Fitting a minibinder to a Vibrionales orphan protein

The site on this orphan protein from Vibrionales poses a problem of mixed chemistry. Its helices display leucines and phenylalanines among charged and polar side chains, so a binder must cover oily surface without stranding groups that need water or a hydrogen-bond partner.

Target sequence: MKRRKDIFNAFFKAQDRFQLAAPSGFEPDVIHDYIHWGMVLSSSYEHEAEDENLLLCELFLRQVYFHLLEAIQDPTRTRTFRRVCLDSVHTPLFCLKRYYYQFEHGDVKFLQLQQQLRLIQTFLD

Starting 94-residue minibinder: MREEIRRELRKNIKLRLKVDQKIIKTVPKMENGEDPKTAFEKFFKFLESIAPDSPEISKSFEFISKVALKSGRPLAGIEIIVDKIREYLEEKFR

Co-folded model of the target and the binder:
């Protein structure tokens, strides 16, 4: 069983690779790895977790989501990288939906995240 | 106008990432034995760098940090401060 420290290190290594230029042909690998470790680390803080921390649960998912949004609209990224980010962004968004819908007014907070994505998509056209 | 909206959205996303990054690096360190007072001071300096003209945040942080440290609950103090920062950012972004 991996310790939280190993998962924490894997997340930040994936985040660093995501922020760098991905090797050609490895864009999905870099992006999906970041999403994966973000989800794993976030789930380690969920309500049922041994070391529950709902704030961190939320924030690791938000890190992934907003980094994807930033990359989608970043003209210095390759078209392939931006396309894979756009195709993949629904995964952390659904995780955030599940997270927010457990709280009063969570639907409002989720709608704000969804609206940001829709606005970015409008600018792509 | 459309360029202005794109620029403001990019700034908002970068600011949210920066704030959230500081929290995810601060909270686990406190759980792993960093002195809570030191962690609060680093976090407070970061907040001042983001909202230097917001005395309500500074005053709230000072009060919350005193209560949290005295009661031995520094993580609860950070959560309250995070809520206040989020309200500030929501107002600023609109």
């Amino acid at each position: 069983m991996k310790r939280r420290k190993d998962i924490f290190n894997a997340f930040f290594k994936a985040q660093d690779r995501f922020q760098l230029a991905a090797p050609s042909g490895f864009e999905p690998d870099v992006i999906h790895d970041y999403i994966h470790w973000g989800m794993v680390l976030s789930s380690s803080y969920e309500h049922e977790a041994e070391d529950e921390n709902l704030l961190l649960c939320e924030l690791f998912l938000r890190q992934v989501y907003f980094h994807l949004l930033e990359a989608i609209q970043d003209p210095t990224r390759t078209r392939t990288f931006r396309r894979v980010c756009l195709d993949s962004v629904h995964t952390p968004l659904f995780c955030l939906k599940r997270y927010y819908y457990q709280f009063e007014h969570g639907d409002v907070k989720f709608l704000q995240l969804q609206q940001q994505l829709r606005l970015i998509q409008t600018f792509l056209d | 106008m459309r360029e202005e909206i794109r620029r403001e959205l990019r700034k908002n996303i970068k600011l949210r990432l920066k704030v959230d990054q500081k929290i995810i690096k601060t909270v686990p360190k406190m759980e792993n034995g960093e002195d809570p007072k030191t962690a609060f001071e680093k976090f407070f300096k970061f907040l001042e760098s983001i909202a230097p003209d917001s005395p309500e945040i500074s005053k709230s942080f000072e009060f919350i940090s005193k209560v949290a440290l005295k009661s031995g609950r520094p993580l609860a103090g950070i959560e309250i401060i995070v809520d206040k920062i989020r309200e500030y950012l929501e107002e600023k972004f609109r």

Every structure and effect described here is computed rather than measured. Each variant is built on the current lead, the best design so far. Residues belong to the binder unless marked as the target's.

Is the R6V + K25L variant predicted to strengthen or weaken binding?

Result: Neither; predicted binding stays about the same, and the starting design remains the current lead. On helix 1, V6 still rests against target F123 and L25 against target F12, suggesting that these contacts need hydrocarbon more than charge.

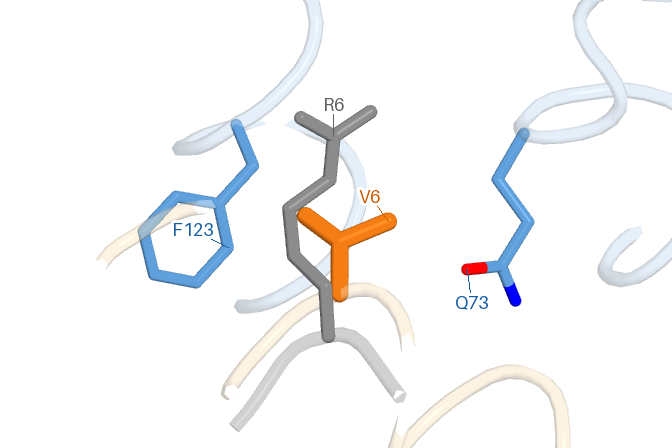
R6V beside target Q73 and F123, with the old side chain gray, the new one orange and target residues blue. Throughout, dashed lines are the polar contacts of just the one model drawn; the discussion ignores those that don't recur across predictions.

Does R16E + L17M + E31D give better predicted affinity than the current lead has?

Result: No, poorer predicted affinity. E16 turns a like-charge encounter with target R62 into a salt bridge. However, M17 loses leucine's packing against target Q63, and the shorter D31 gives up a hydrogen bond to target N53. These helix 1 losses may outweigh the new bridge.

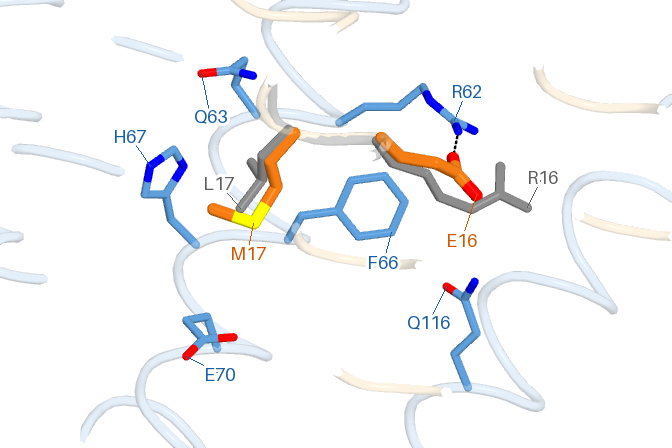
L17M and R16E near target R62, Q63, F66, H67 and E70.

What consequence does D20K + P28R have for modelled binding?

Result: Modelled binding becomes much weaker, and the binder cannot be placed reliably. In the current lead, D20 pairs with target R62, while P28 lies against target F8 and L56. Positive charges probably suit neither an arginine neighbor nor an oily patch, though the two effects cannot be separated.

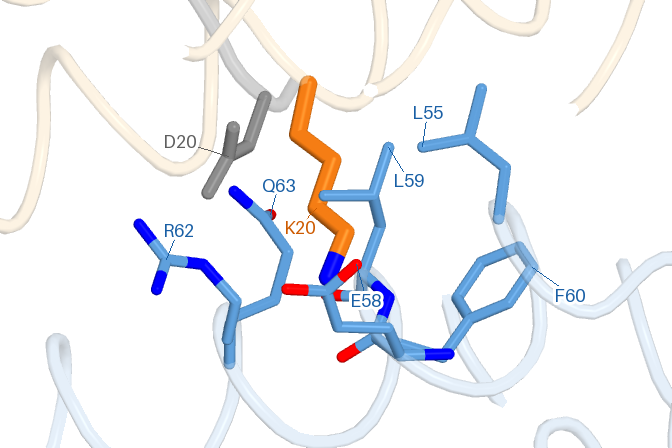
D20K overlaid on the earlier design's pose, near target E58, L59, R62 and Q63.

Is I5M + R10K predicted to strengthen or weaken binding?

Result: It is predicted to strengthen it, and both mutations are kept. Early in helix 1, M5 only grazes target L119 and F123, whereas isoleucine packs against the latter. K10 meets target Q73 as arginine does, and L9 gains contact with target Q116. These shifts do not clearly explain the gain.

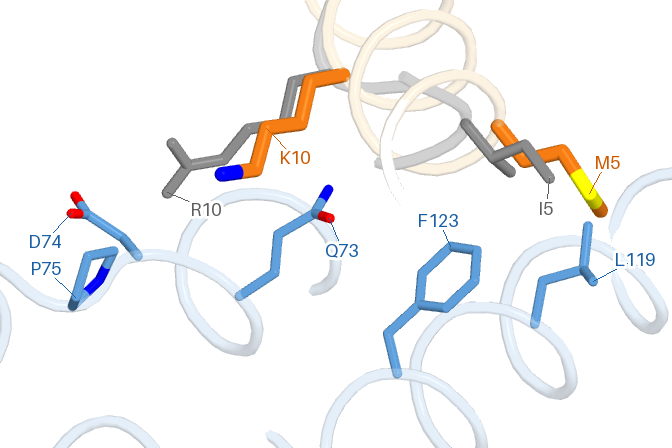
I5M and R10K with target Q73, P75, L119 and F123.

Does I81L improve on the current lead's predicted affinity?

Result: Yes, predicted affinity is better, and L81 is carried forward. Neither side chain at this helix 4 position makes lasting contact with the target, so any benefit is presumably indirect, perhaps through the binder's own packing.

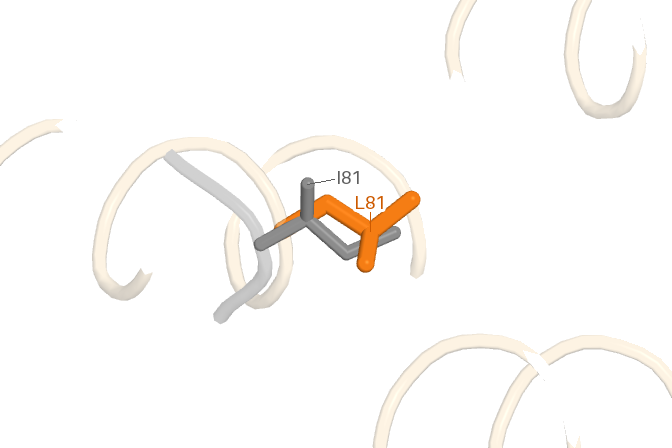
I81L, with no target residue close enough to draw.

What does Q21K + E90Y do to computed binding?

Result: Computed binding becomes weaker. K21 loses glutamine's hydrogen bond to target Q15. On helix 4, Y90 settles against target Q112, which glutamate only brushes, but K25 and P28 lose their contacts with target F12 and F8. Either mutation could be responsible.

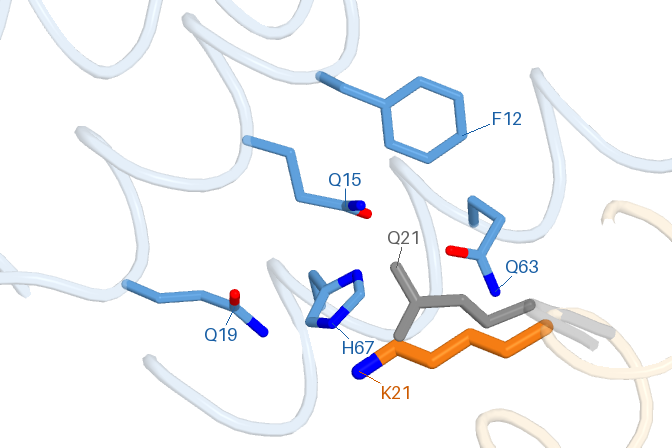
Q21K near target F12, Q15, Q19 and Q63.

Is I13T expected to strengthen or weaken binding?

Result: It is expected to weaken it greatly. In helix 1, T13 retains isoleucine's contacts with target F66 and L69, reaches target E70, and adds hydrogen bonds to target Q73 and Q116. Farther away, K25 and V82 part from target F12 and L55. The local contacts do not explain so large a drop in this design.

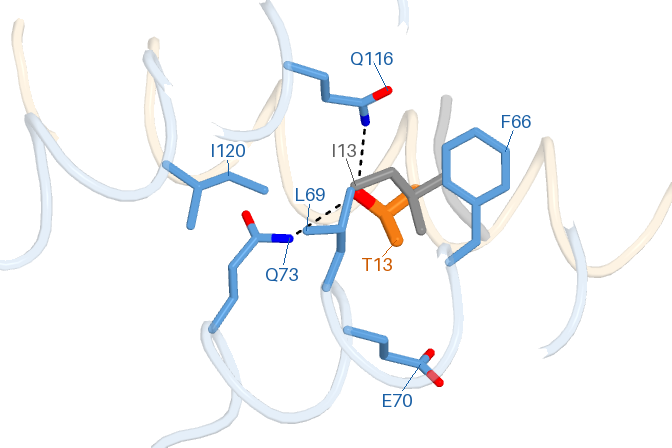
I13T among target F66, L69, E70, Q73 and Q116.

Does L17F + K25R give better modelled affinity than the current lead has?

Result: No, far poorer modelled affinity, with no dependable arrangement of the complex. L17 fits among target Q63, F66, H67 and E70, where a rigid ring may be too bulky. K25R alters a contact with target F12 and could share the blame.

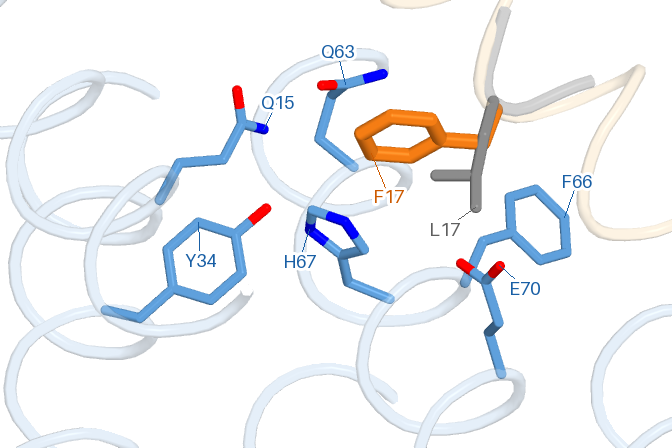
L17F among target Q63, F66, H67 and E70.

What consequence does L17H + I24M + R86H have for predicted binding?

Result: Predicted binding becomes much weaker, and the binder's placement is uncertain. The mutations replace the well-packed L17, the I24 that touches target F12, L59, F60 and Q63, and the helix 4 arginine that pairs with target E58. Disturbing all three plausibly costs too much.

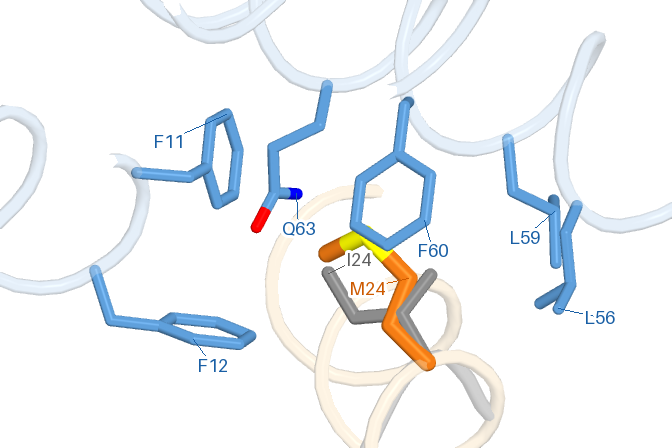
I24M near target F12, L59, F60 and Q63.

Is V27A predicted to strengthen or weaken binding?

Result: It is predicted to weaken it. Late in helix 1, valine covers target L56, while the smaller alanine makes no stable contact. Neighboring residues also lose hold of target F8 and F12, so valine's bulk seems to help seat this end of the helix.

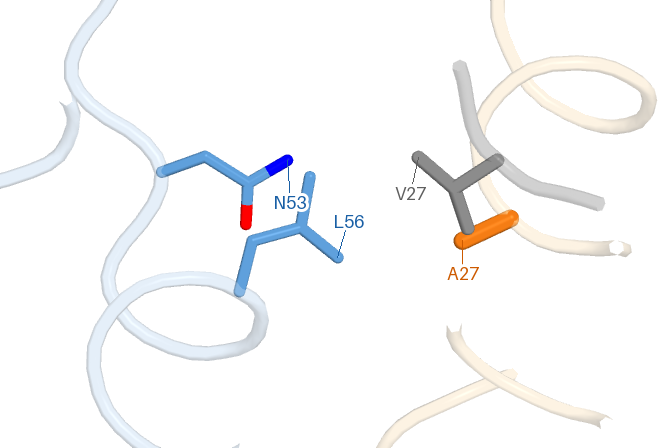
V27A beside target N53 and L56.

Does P28L + E90Y give better predicted affinity than the current lead has?

Result: Yes, far better predicted affinity, and both mutations are kept. L28 retains proline's contact with target F8 but not target L56. Y90 lies against target Q112 and hydrogen-bonds to target Q115. L9 and I13 gain packing on target F123 and I120, although hydrogen bonds to target Q15 and Q63 disappear. Leucine may suit the helix better than proline, but neither mutation is tested alone, and E90Y also belongs to the earlier unsuccessful pair with Q21K.

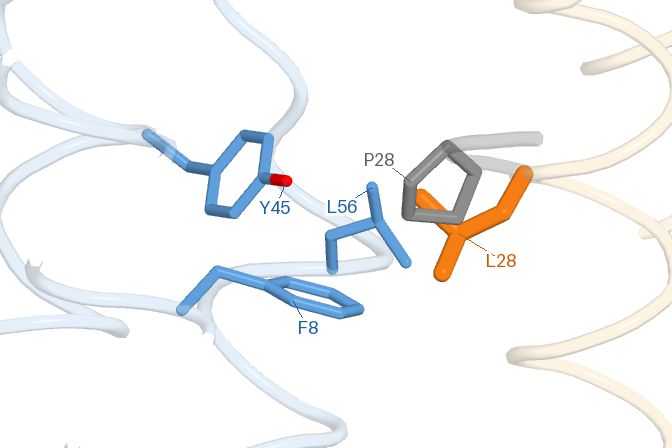
P28L near target F8, Y45 and L56.

How does I78V affect modelled binding?

Result: Modelled binding is essentially unchanged, so the current lead stands. Both side chains only skim target L55 from helix 4, which may be why losing one carbon matters little.

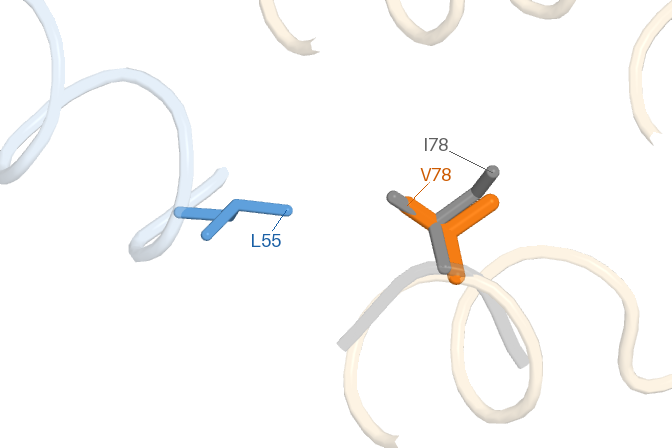
I78V beside target L55.

Is K10Q expected to strengthen or weaken binding?

Result: Neither; expected binding stays about the same, and K10 remains. Glutamine preserves the contact with target Q73, suggesting that charge is dispensable here. New contacts from R6 to target Q73 and P75 bring no net gain.

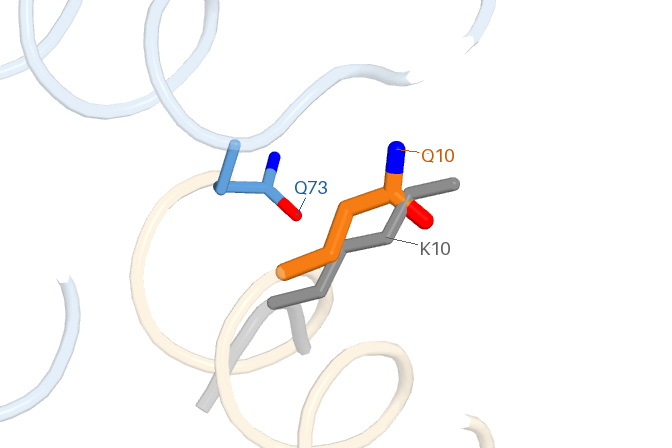
K10Q beside target Q73.

Does R16Y + I78V improve on the current lead's computed affinity?

Result: No, computed affinity is about equal, and neither mutation is kept. Y16 still leans on target F66 and removes the positive charge beside target R62, while V78 stays marginal. Y90 loses its hydrogen bond to target Q115. Any relief of repulsion appears small or offset.

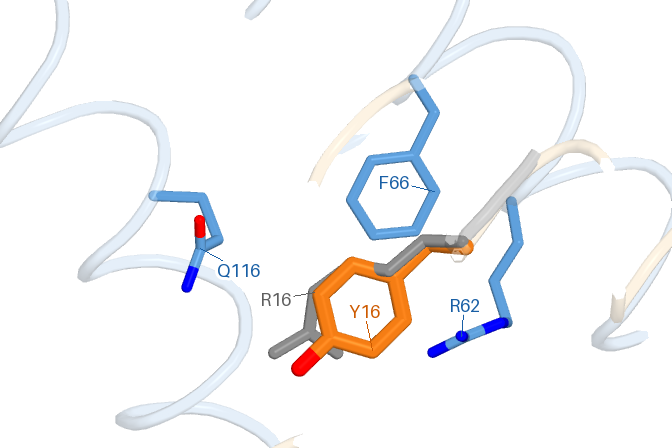
R16Y near target R62, F66 and Q116.

What consequence does K11M + I13T + K37A have for predicted binding?

Result: Predicted binding becomes stronger, and all three mutations are kept. T13 trades packing on target F66 and I120 for contact with target L69 and a hydrogen bond to target Q73. Position 11 in helix 1 and position 37 in helix 2 have no persistent target contact before or after. Since I13T alone is very harmful in an earlier lead, its companions or the intervening P28L + E90Y probably make the difference; the contacts do not show how.

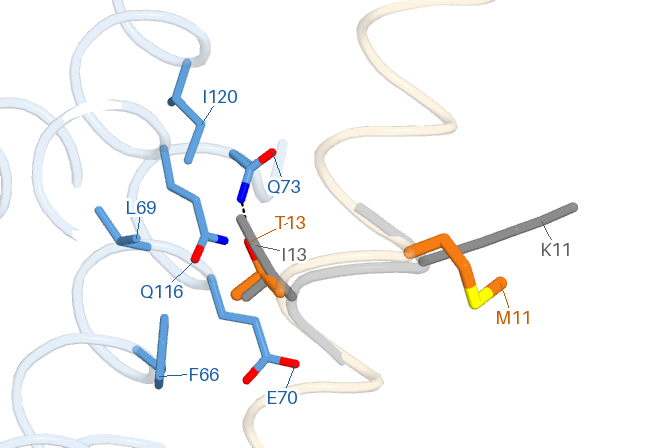
I13T and K11M, with target F66, L69, E70, Q73 and I120.

Is R6N + I24M predicted to strengthen or weaken binding?

Result: It is predicted to weaken it. N6 still touches target F123 but loses arginine's hydrogen bond to that residue's backbone and its salt bridge with target D125. M24 keeps isoleucine's partners, target L59, F60 and Q63. Despite new polar contacts elsewhere, the lost bonds or methionine's greater flexibility may tip the balance.

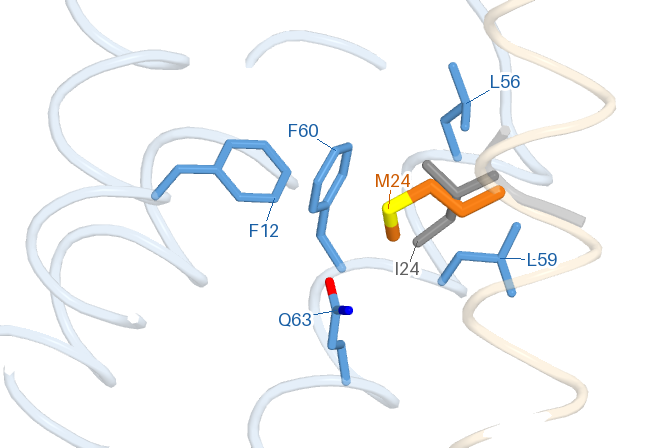
I24M among target L56, L59, F60 and Q63.

Does R6M + N12Q give better predicted affinity than the current lead has?

Result: No, predicted affinity is about equal, and the current lead stays. M6 keeps the packing against target F123 while losing the same polar bonds as N6, and Q12, like asparagine, hardly reaches target Q116. Together with R6V, this suggests that nonpolar contact matters more at position 6 than the salt bridge.

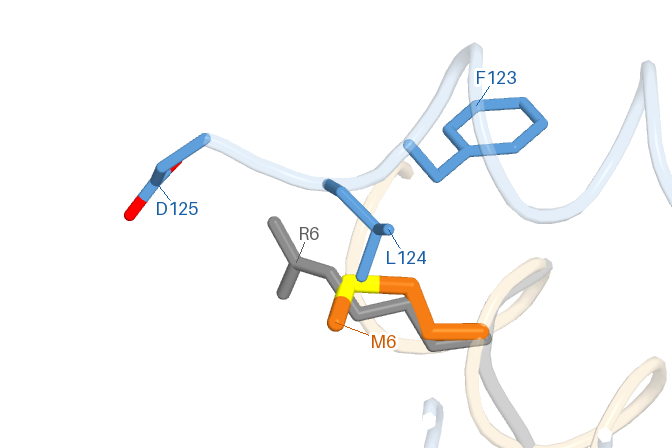
R6M near target F123, L124 and D125.

The best design overall carries I5M + R10K + K11M + I13T + P28L + K37A + I81L + E90Y. It is predicted to bind far better than the start, with a confidently modelled interface.

Final sequence: MREEMRRELKMNTKLRLKVDQKIIKTVLKMENGEDPATAFEKFFKFLESIAPDSPEISKSFEFISKVALKSGRPLAGIEILVDKIREYLYEKFR

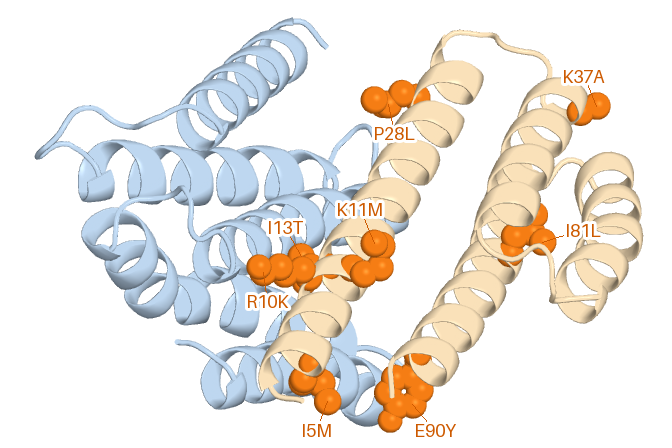
The final complex, with the target pale blue, the binder pale orange and side chains that differ from the start as orange spheres.

The predictions favor a long helix with a largely nonpolar face. At one end, M5, L9 and the stems of R2 and R6 cover target F123. In the middle, L17 meets target F66 and H67, and I23 and I24 cover target L59. At the other end, V27 and L28 reach target L56 and F8. Polar partners flank this strip: D20 for target R62, E31 for target N53 and, from helix 4, D83 and R86 for target K109 and E58, with Y90 against target Q112.

Position 10 accepts several long polar side chains, while the choice of isoleucine or threonine at 13 depends on the rest of the design. The predictions disfavor shrinking V27. Less certainly, because these mutations come in combinations, they disfavor positive charge at 20, 21 or 28 and the replacements tried for L17 and I24. An added salt bridge or hydrogen bond is no guarantee of better predicted binding, and positions away from the interface, such as 81, also deserve attention.